# Reading the Strand Face of NapD: A Nanobody Interface, Position by Position

## The surface being covered

The surface covered here is mostly β-strand: a face where oily side chains sit among charged ones, with one loop at its edge. It belongs to the chaperone NapD from *Psychromonas*, a protein that helps the nitrate reductase NapA mature. The binder is a nanobody, which reaches the target mainly through three loops, CDR1, CDR2 and CDR3.

Target sequence: MKEEELHVSSLIVHVKSEQILDLTNSIKTMPRAELVTVTEHGKAIVIIEAANQRQIMECIDQINDIDGVVHTSLVYHEFEKSTQNNSEEIQ

Starting nanobody sequence: QVQLQESGGGLVQAGGSLRLSCAASGSTDGIFAMGWYRQAPGKLRELVAAIFINGITLYADSVKGRFTISRDNAKNTVYLQMNSLKAEDTAVYYCNAMALVSDEVYEYWGQGTQVTVSS

A model of the two together, with the target as the first chain:
């Protein structure tokens, strides 16, 4: 049981296929992120567990900055339910 | 191509327990996560719990310590054990599955099962 998963999000990450190994290695260096699966065409599922919403967003930004990452999209994000969609997360 | 079949909802006294089940059938090879959402009248649908194929689980704060999600990979079935039920747990519970197949993500929903907690 993980007592530190107060905020959990998952991402769909699209990376160039030739950089899949680089993505995998980069994710391993991120203490708040874990790679769940990746296709041979560069679509990956990454889980983020952090103490608060800000740290979730910081981790997403770090993933977006990895060389070869084309796009990220959120799936299964707990923090979105706590507001009427008028939250500052939209920015 | 994935069908989700929910069962186990019903009426229960506060403090009681229920176990929800959701079986996935069809083209299930790409499913990477399954979970439960709920929606009470006048509220937004909210994530309750999810479990990924690598075993990582997540829970809404409101259910931590009371609800347990588990998965039987051989049957592509997830279970939500709901203990110490409260009136605020009353909602329609929806099974959800996410699959990644050939570089595409698919999302599937069950029809929902009513859970009503009375005092």
């Amino acid at each position: 049981m993980k007592e530190e998963e107060l905020h959990v999000s998952s991402l769909i990450v699209h990376v160039k296929s030739e950089q899949i190994l680089d993505l995998t290695n980069s994710i391993k260096t991120m203490p708040r992120a874990e790679l769940v699966t990746v296709t041979e065409h560069g679509k990956a599922i990454v889980i983020i567990e952090a103490a608060n919403q800000r740290q979730i967003m910081e981790c997403i930004d770090q993933i977006n900055d990895i060389d070869g990452v084309v796009h990220t999209s959120l799936v299964y994000h707990e923090f979105e339910k706590s507001t009427q969609n008028n939250s500052e997360e939209i920015q | 191509q994935v069908q989700l079949q929910e069962s186990g909802g019903g009426l229960v006294q506060a403090g009681g327990s229920l176990r929800l089940s959701c079986a996935a059938s069809g083209s299930t090879d790409g499913i990477f996560a399954m979970g439960w959402y709920r929606q009470a009248p006048g509220k937004l649908r909210e994530l309750v719990a999810a479990i990924f194929i690598n075993g990582i689980t997540l829970y809404a704060d409101s259910v931590k310590g009371r609800f347990t999600i588990s998965r039987d990979n051989a049957k592509n079935t997830v279970y939500l054990q709901m203990n110490s039920l409260k009136a605020e747990d009353t909602a329609v519970y929806y099974c959800n599955a996410m699959a990644l197949v050939s570089d595409e993500v698919y999302e599937y929903w069950g029809q929902g099962t009513q859970v009503t907690v009375s005092s």

Residues are numbered sequentially along each chain, not by an antibody scheme. No laboratory measurement enters this account: the structures and the effects on binding are all computed predictions.

In the starting model, CDR2 residue F52 lies against target S10, V36, I47 and Y76, and CDR3 residue D103 meets target T39, H41 and K43. The working design is the starting nanobody until a mutant is predicted to beat it; only then are substitutions carried forward.

## CDR2 and CDR3 against the strands

Q: The first mutant combines I56L in CDR2 with M98F in CDR3. Does swapping one oily side chain for another at each site matter?

A: This pair is expected to make almost no difference, so the working design stays as it is. I56 touches target E34 and I47, while L56 keeps only I47. At position 98, both side chains rest against target V75 and Y76. The binding pose also shifts, and G35 gains a backbone hydrogen bond to target Y76. Both substitutions preserve oily character, which may be why so little changes.

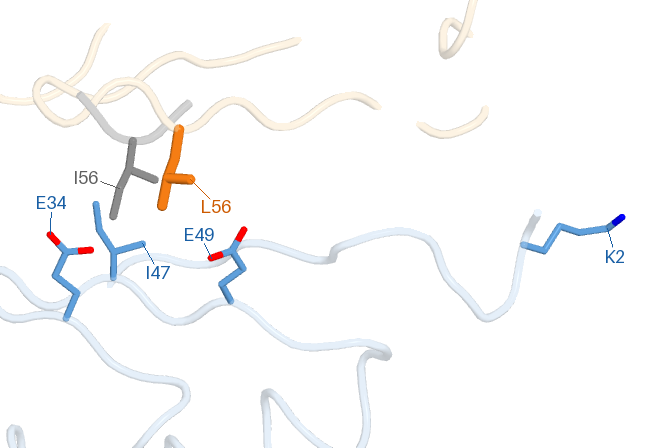
Close-up of I56L, with the old side chain gray, the new one orange and target residues, including E34, I47 and E49, blue. Only one of the repeated predictions is pictured each time, with dashes for its possible hydrogen bonds; some don't hold up in repeat predictions, and the text doesn't count them.

## The CDR3 aspartate

Q: The next mutant carries M34L in CDR1 and D103K in CDR3. What follows from reversing the charge at 103?

A: The pair is expected to hurt badly, and neither substitution is kept. D103 hydrogen-bonds to target T39, touches H41 and K43, and makes a backbone hydrogen bond to K43. M34 has only marginal contact with target Y76. The model places neither new side chain reliably. A lysine facing target K43 probably brings repulsion, though the two substitutions are not separated.

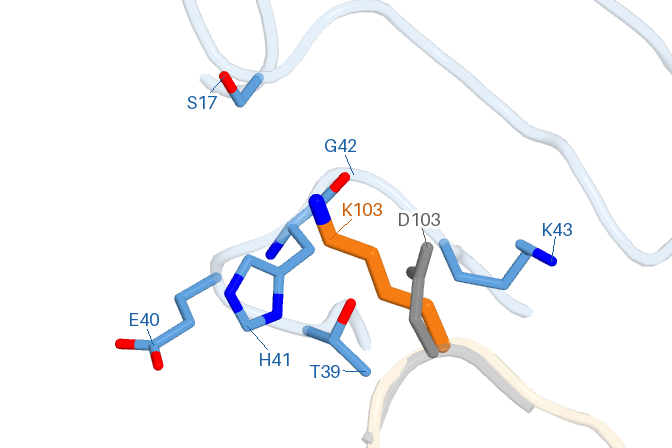
Close-up of D103K, laid onto the earlier design's pose, near target T39, H41 and K43.

Q: What if D103 becomes an oily residue instead, with D103M joined to N54S in CDR2?

A: Again a large loss is predicted, and the working design is unchanged. N54 hydrogen-bonds to target E34 and touches V36; D103 has the contacts just described. Neither replacement has a dependable position in the model. Methionine's side chain lacks the charge and hydrogen-bonding ability of aspartate, a likely handicap here, but N54S may share the blame.

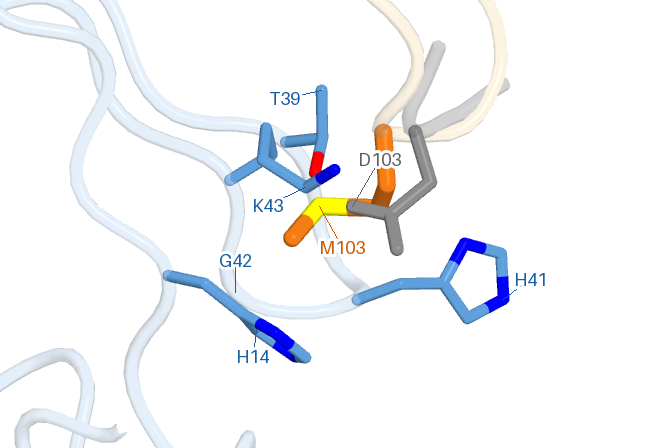
Close-up of D103M, laid onto the earlier design's pose, near target T39, H41 and K43.

Q: D103N, made alone, removes the charge but keeps the size and polarity. Is that enough?

A: It is expected to leave binding about where it was, and D103 stays. N103 retains the hydrogen bond to target T39, the contacts with H41 and K43, and the backbone hydrogen bond to K43. Its side chain also hydrogen-bonds to the backbone of K43. Similar shape and polarity plausibly account for the close match.

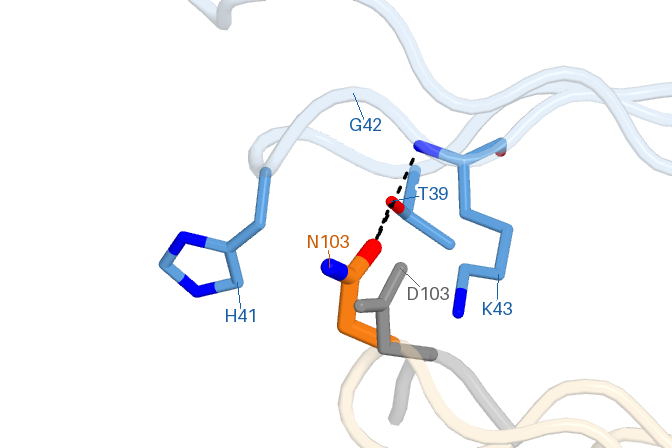
Close-up of D103N, near target T39, H41, G42 and K43.

## The oily patch under CDR1 and CDR2

Q: F32R in CDR1 and L58K in CDR2 put two positive charges into the binder together. How does this mutant fare?

A: It is expected to hurt severely, so both original residues remain. F32 lies against target I45, and L58 against target V8. The model finds no trustworthy placement for R32 or K58. Charged side chains are a poor match for such oily neighbors, which may explain the loss, but the pair cannot show which substitution costs more.

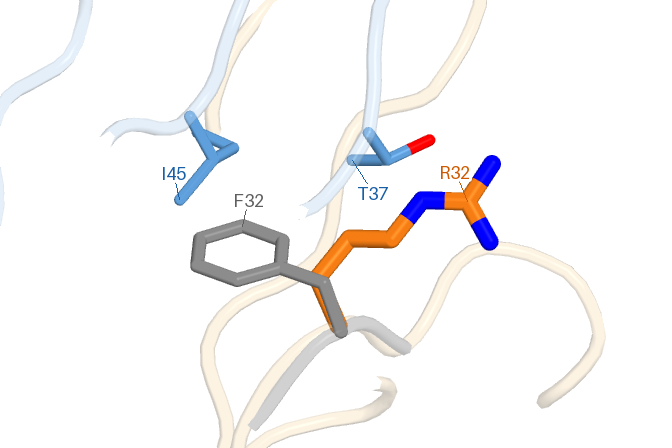
Close-up of F32R, laid onto the earlier design's pose, near target T37 and I45.

Q: F52S, a single substitution in CDR2, trades a large ring for a small polar side chain. What does the prediction say?

A: A large loss, and F52 stays in the working design. The phenylalanine covers target S10, V36, I47 and Y76, whereas S52 has no placement the model can support. Serine is probably too small and too polar to replace that broad oily contact.

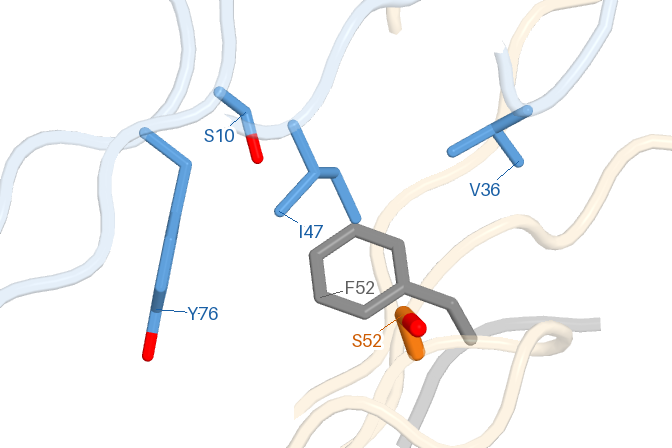
Close-up of F52S, near target S10, V36, I47 and Y76.

Q: M34L in CDR1 is now paired with L58N in CDR2. Does a polar residue at 58 change the picture?

A: Hardly at all by the prediction, and the working design is retained. N58 still touches target V8, as L58 does, and L34 has no lasting contact. Yet A33 and M98 lose their contacts with target Y76, and N96 loses its hydrogen bond there. The contacts do not explain why these losses carry so little penalty.

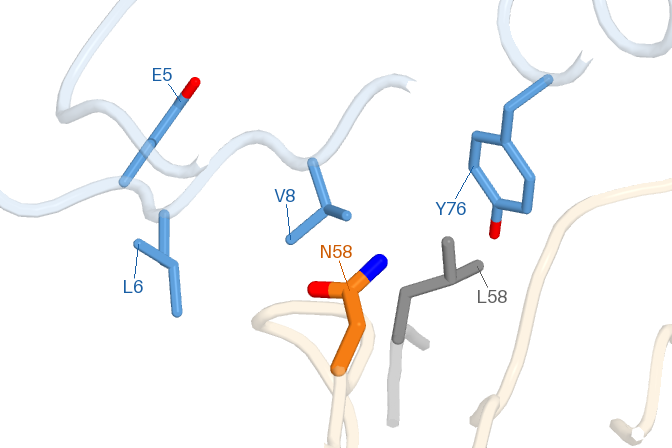
Close-up of L58N, near target L6, V8 and Y76.

Q: F52Y, alone, keeps the ring and adds a hydroxyl. Better, worse or neither?

A: Neither, as far as the prediction can tell, so F52 is kept. Y52 gains a hydrogen bond to target S10 and still touches S10 and I47, but gives up V36 and Y76 as the pose shifts. The new polar contact may offset the lost oily ones.

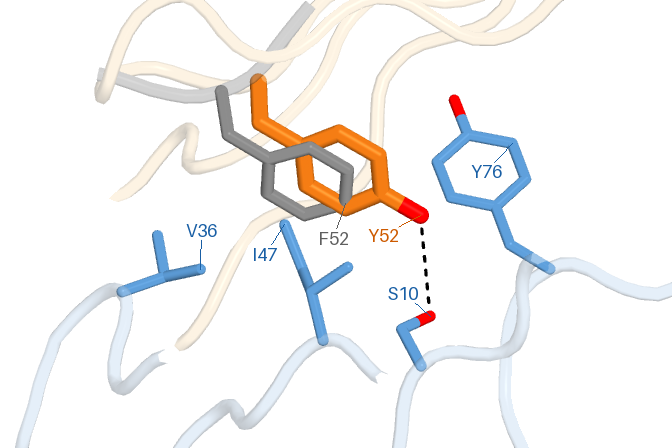
Close-up of F52Y, near target S10, V36, I47 and Y76.

## The oily rim, from CDR1 to CDR3

Q: L58K in CDR2 and L100Q in CDR3 replace two leucines at once. What happens?

A: This mutant is expected to hurt, and both leucines stay. L58 lies against target V8; L100 touches T39, K43 and I45. The model gives no reliable position for either new side chain. Polar or charged groups probably suit the oily parts of these sites less well, with the shares of the damage unresolved.

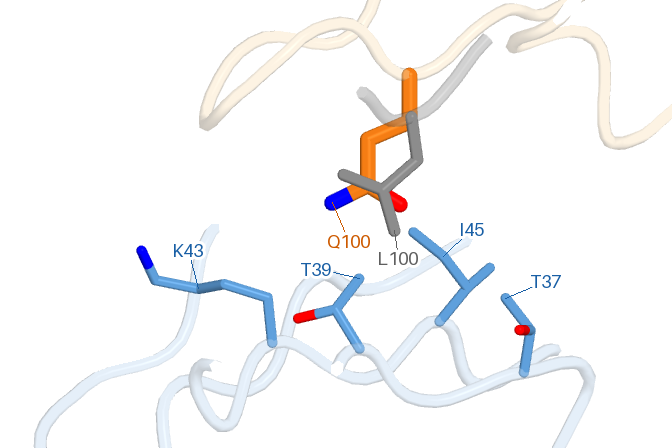
Close-up of L100Q, near target T39, K43 and I45.

Q: A33I in CDR1 enlarges a small side chain, while I56L in CDR2 reshapes another. What does the pair do?

A: It is expected to help greatly, and both substitutions enter the working design. I33 touches target Y76, as A33 does, while position 56 moves from E34 and I47 to V8 and E49. The pose shifts: F32 gains S10 and V75, and L47 gains E78. In exchange, F52 loses S10, N54 loses V36, and N96 loses its hydrogen bond to Y76. Isoleucine's greater oily bulk may help, but the gain belongs to the pair.

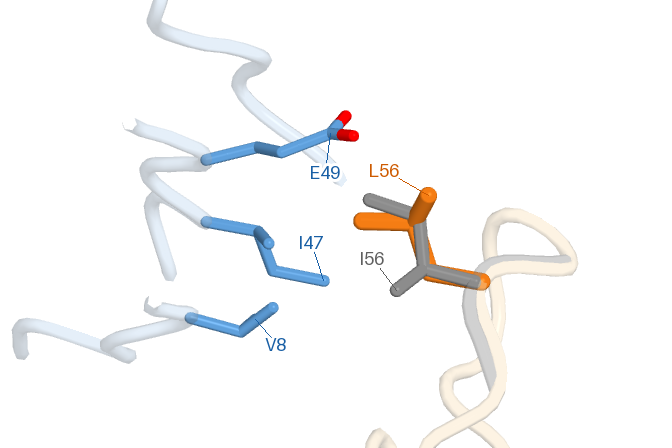
Close-up of I56L, with the old binder laid onto the new pose, near target V8, I47 and E49.

Q: M98F in CDR3 returns, this time alone and on the design carrying I33 and L56. Does it behave differently here?

A: Yes: it is expected to help, and F98 joins the working design. Both M98 and F98 touch target Y76, while K64 loses contact with T83 and L100 loses K43. The contact list therefore shows no obvious source for the gain. An aromatic ring beside the tyrosine is a plausible one, though evidently dependent on the surrounding design.

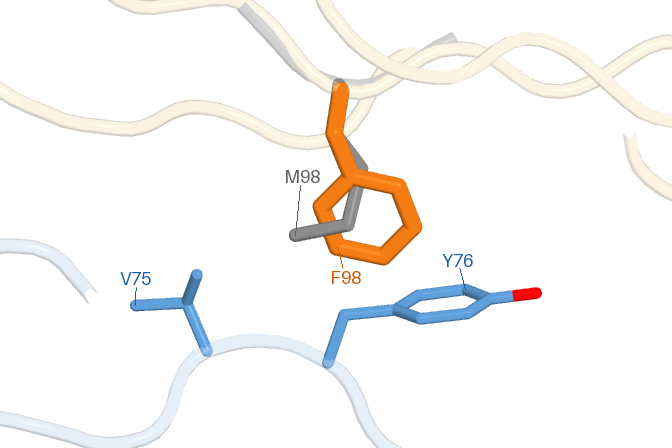
Close-up of M98F, near target V75 and Y76.

Q: I33L in CDR1 and L100G in CDR3 come together in the next mutant. Can the interface absorb both?

A: The prediction says no, by a wide margin, and neither is carried forward. I33 lies against target Y76, and L100 against T39 and I45; neither replacement is confidently placed. Glycine has no side chain to cover those two residues, a probable weakness, but the effect of I33L is not isolated.

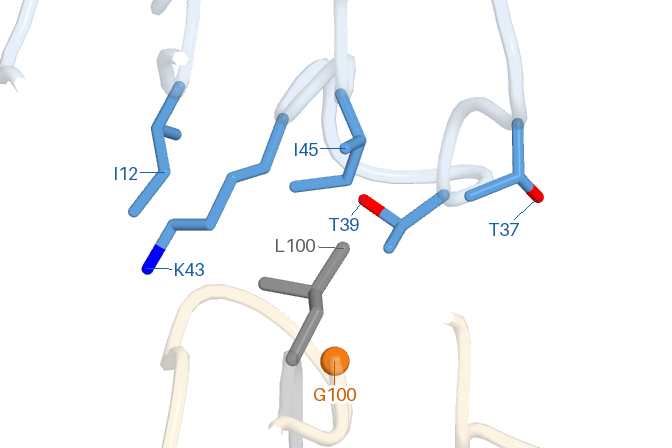
Close-up of L100G, near target T39, K43 and I45.

## Testing the CDR2 and CDR3 anchors

Q: L58S is a lone substitution in CDR2. Can a small polar residue stand in for leucine?

A: It is expected to hurt badly, and L58 remains. In the working design L58 now covers target L6, V8 and E78; S58 only grazes Y76 and E78. F98 gains V75, but F32 loses S10 and Y59 loses its backbone hydrogen bond to E80. The loss of oily surface is the likeliest reason.

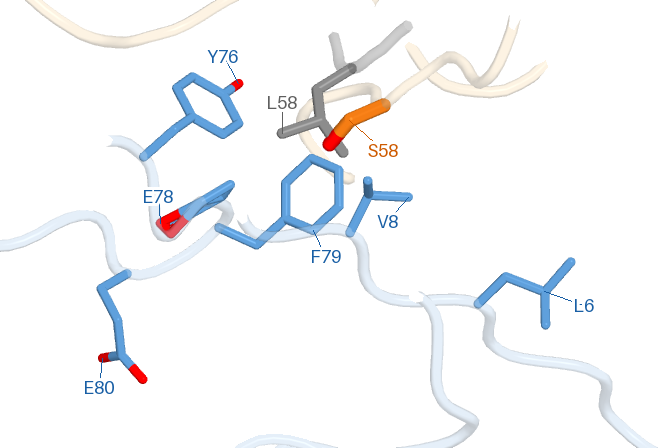
Close-up of L58S, near target L6, V8, Y76 and E78.

Q: L100Q, seen earlier beside L58K, is now made by itself in CDR3. What does it do alone?

A: It is expected to hurt severely, so L100 is retained. The leucine touches target T39 and I45, while Q100 holds no lasting contact. D103 also loses its backbone hydrogen bond to K43, and V105 loses V75. Glutamine's polarity probably suits I45 poorly.

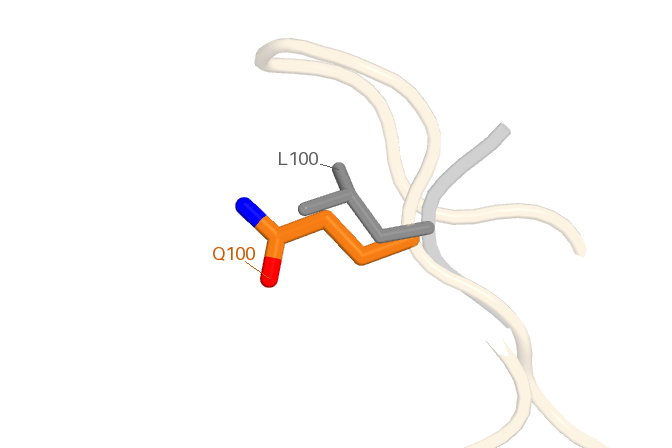
Close-up of L100Q, with the old binder laid onto the new pose and no target residue close enough to be drawn.

Q: I53T in CDR2 and F98L in CDR3 both reduce side-chain size. What is the combined effect?

A: A large loss is predicted, and the working design does not change. I53 lies against target V36, but T53 makes only slight contact with V36 and I47. L98 still touches Y76, as F98 does. Threonine's smaller oily surface may contribute, though losing the ring at 98 could matter too.

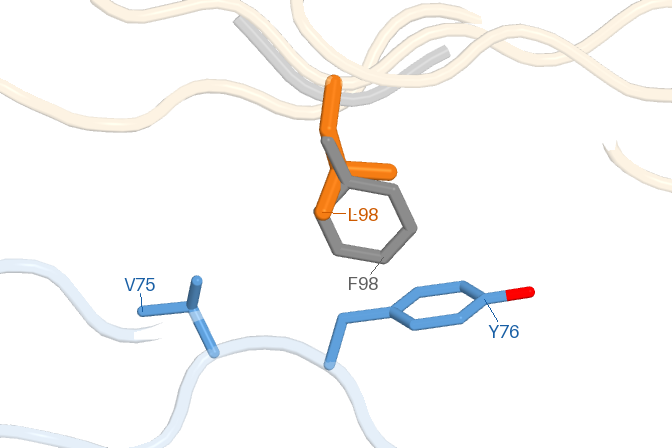
Close-up of F98L, near target V75 and Y76.

Q: F32L in CDR1 and F52E in CDR2 remove two aromatic rings. How does this mutant compare?

A: It is expected to be far worse, and both phenylalanines stay. F32 covers target S10, I45 and V75; F52 covers V8, I47 and Y76. The model cannot settle either new side chain. A negative charge at 52 is probably unwelcome among those largely oily neighbors, but F32L may add to the harm.

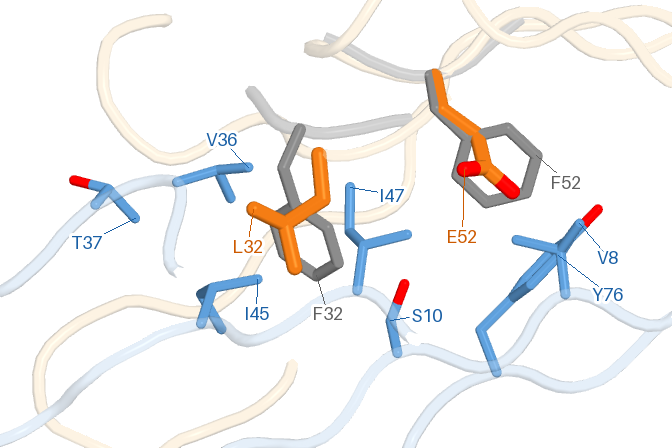
Close-up of F52E and F32L, laid onto the earlier design's pose, near target V8, S10, I45, I47 and Y76.

Q: D103N returns alone, now in the design with I33, L56 and F98. Is it still interchangeable with aspartate?

A: No. Here it is expected to hurt badly, and D103 is kept. N103 holds its hydrogen bond to target T39, its backbone hydrogen bond to K43 and its contact with K43. It loses both the hydrogen bond and the packing contact with H41, while V105 loses V75. Those losses may explain why the result differs from the starting context, where N103 kept all of its predecessor's contacts.

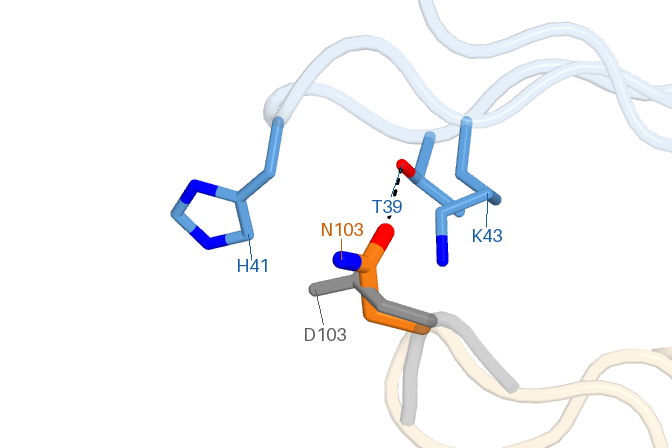
Close-up of D103N, near target T39, H41 and K43.

## The finished interface

The best design carries A33I, I56L and M98F, and is predicted to bind far better than the starting nanobody.

Final nanobody sequence: QVQLQESGGGLVQAGGSLRLSCAASGSTDGIFIMGWYRQAPGKLRELVAAIFINGLTLYADSVKGRFTISRDNAKNTVYLQMNSLKAEDTAVYYCNAFALVSDEVYEYWGQGTQVTVSS

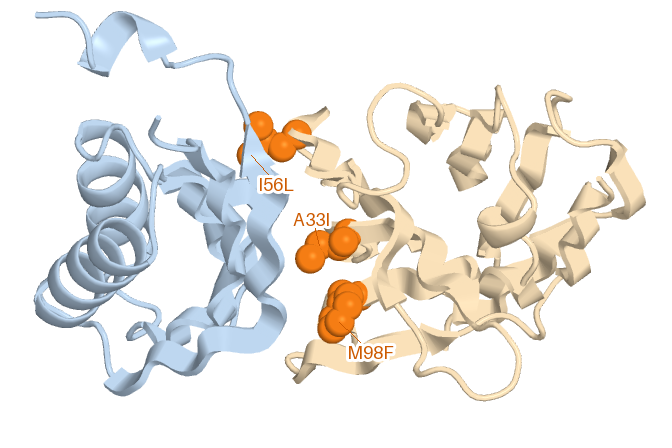
The whole final complex, with the target pale blue, the binder pale orange and the side chains that differ from the start shown as orange spheres.

## What this target wants from a binder

The predictions favor an oily core with a polar anchor at its edge. At position 52, an aromatic ring suits target I47 and its neighbors: phenylalanine and tyrosine come out level, serine alone is costly, and glutamate fails in a pair. Position 58 is best kept as leucine over target L6 and V8. Serine is costly there in the improved design and lysine appears only in losing pairs, although asparagine, paired with M34L, is tolerated in the starting one.

Position 100 also calls for leucine, against target T39 and I45; glutamine alone is harmful, and glycine fails alongside I33L. At 103, aspartate is the safest choice for meeting T39, H41 and K43. Asparagine matches it only in the starting context, while lysine and methionine fail in pairs.

Isoleucine at 33 and leucine at 56 are favored together, with their separate contributions unknown. Phenylalanine at 98, facing Y76, helps once they are present. Keeping phenylalanine at 32, isoleucine at 53 and asparagine at 54 is prudent, but their replacements were tried only in pairs. Above all, the predictions advise against placing charged or small polar side chains in the oily core, and favor retesting a substitution whenever the design around it changes.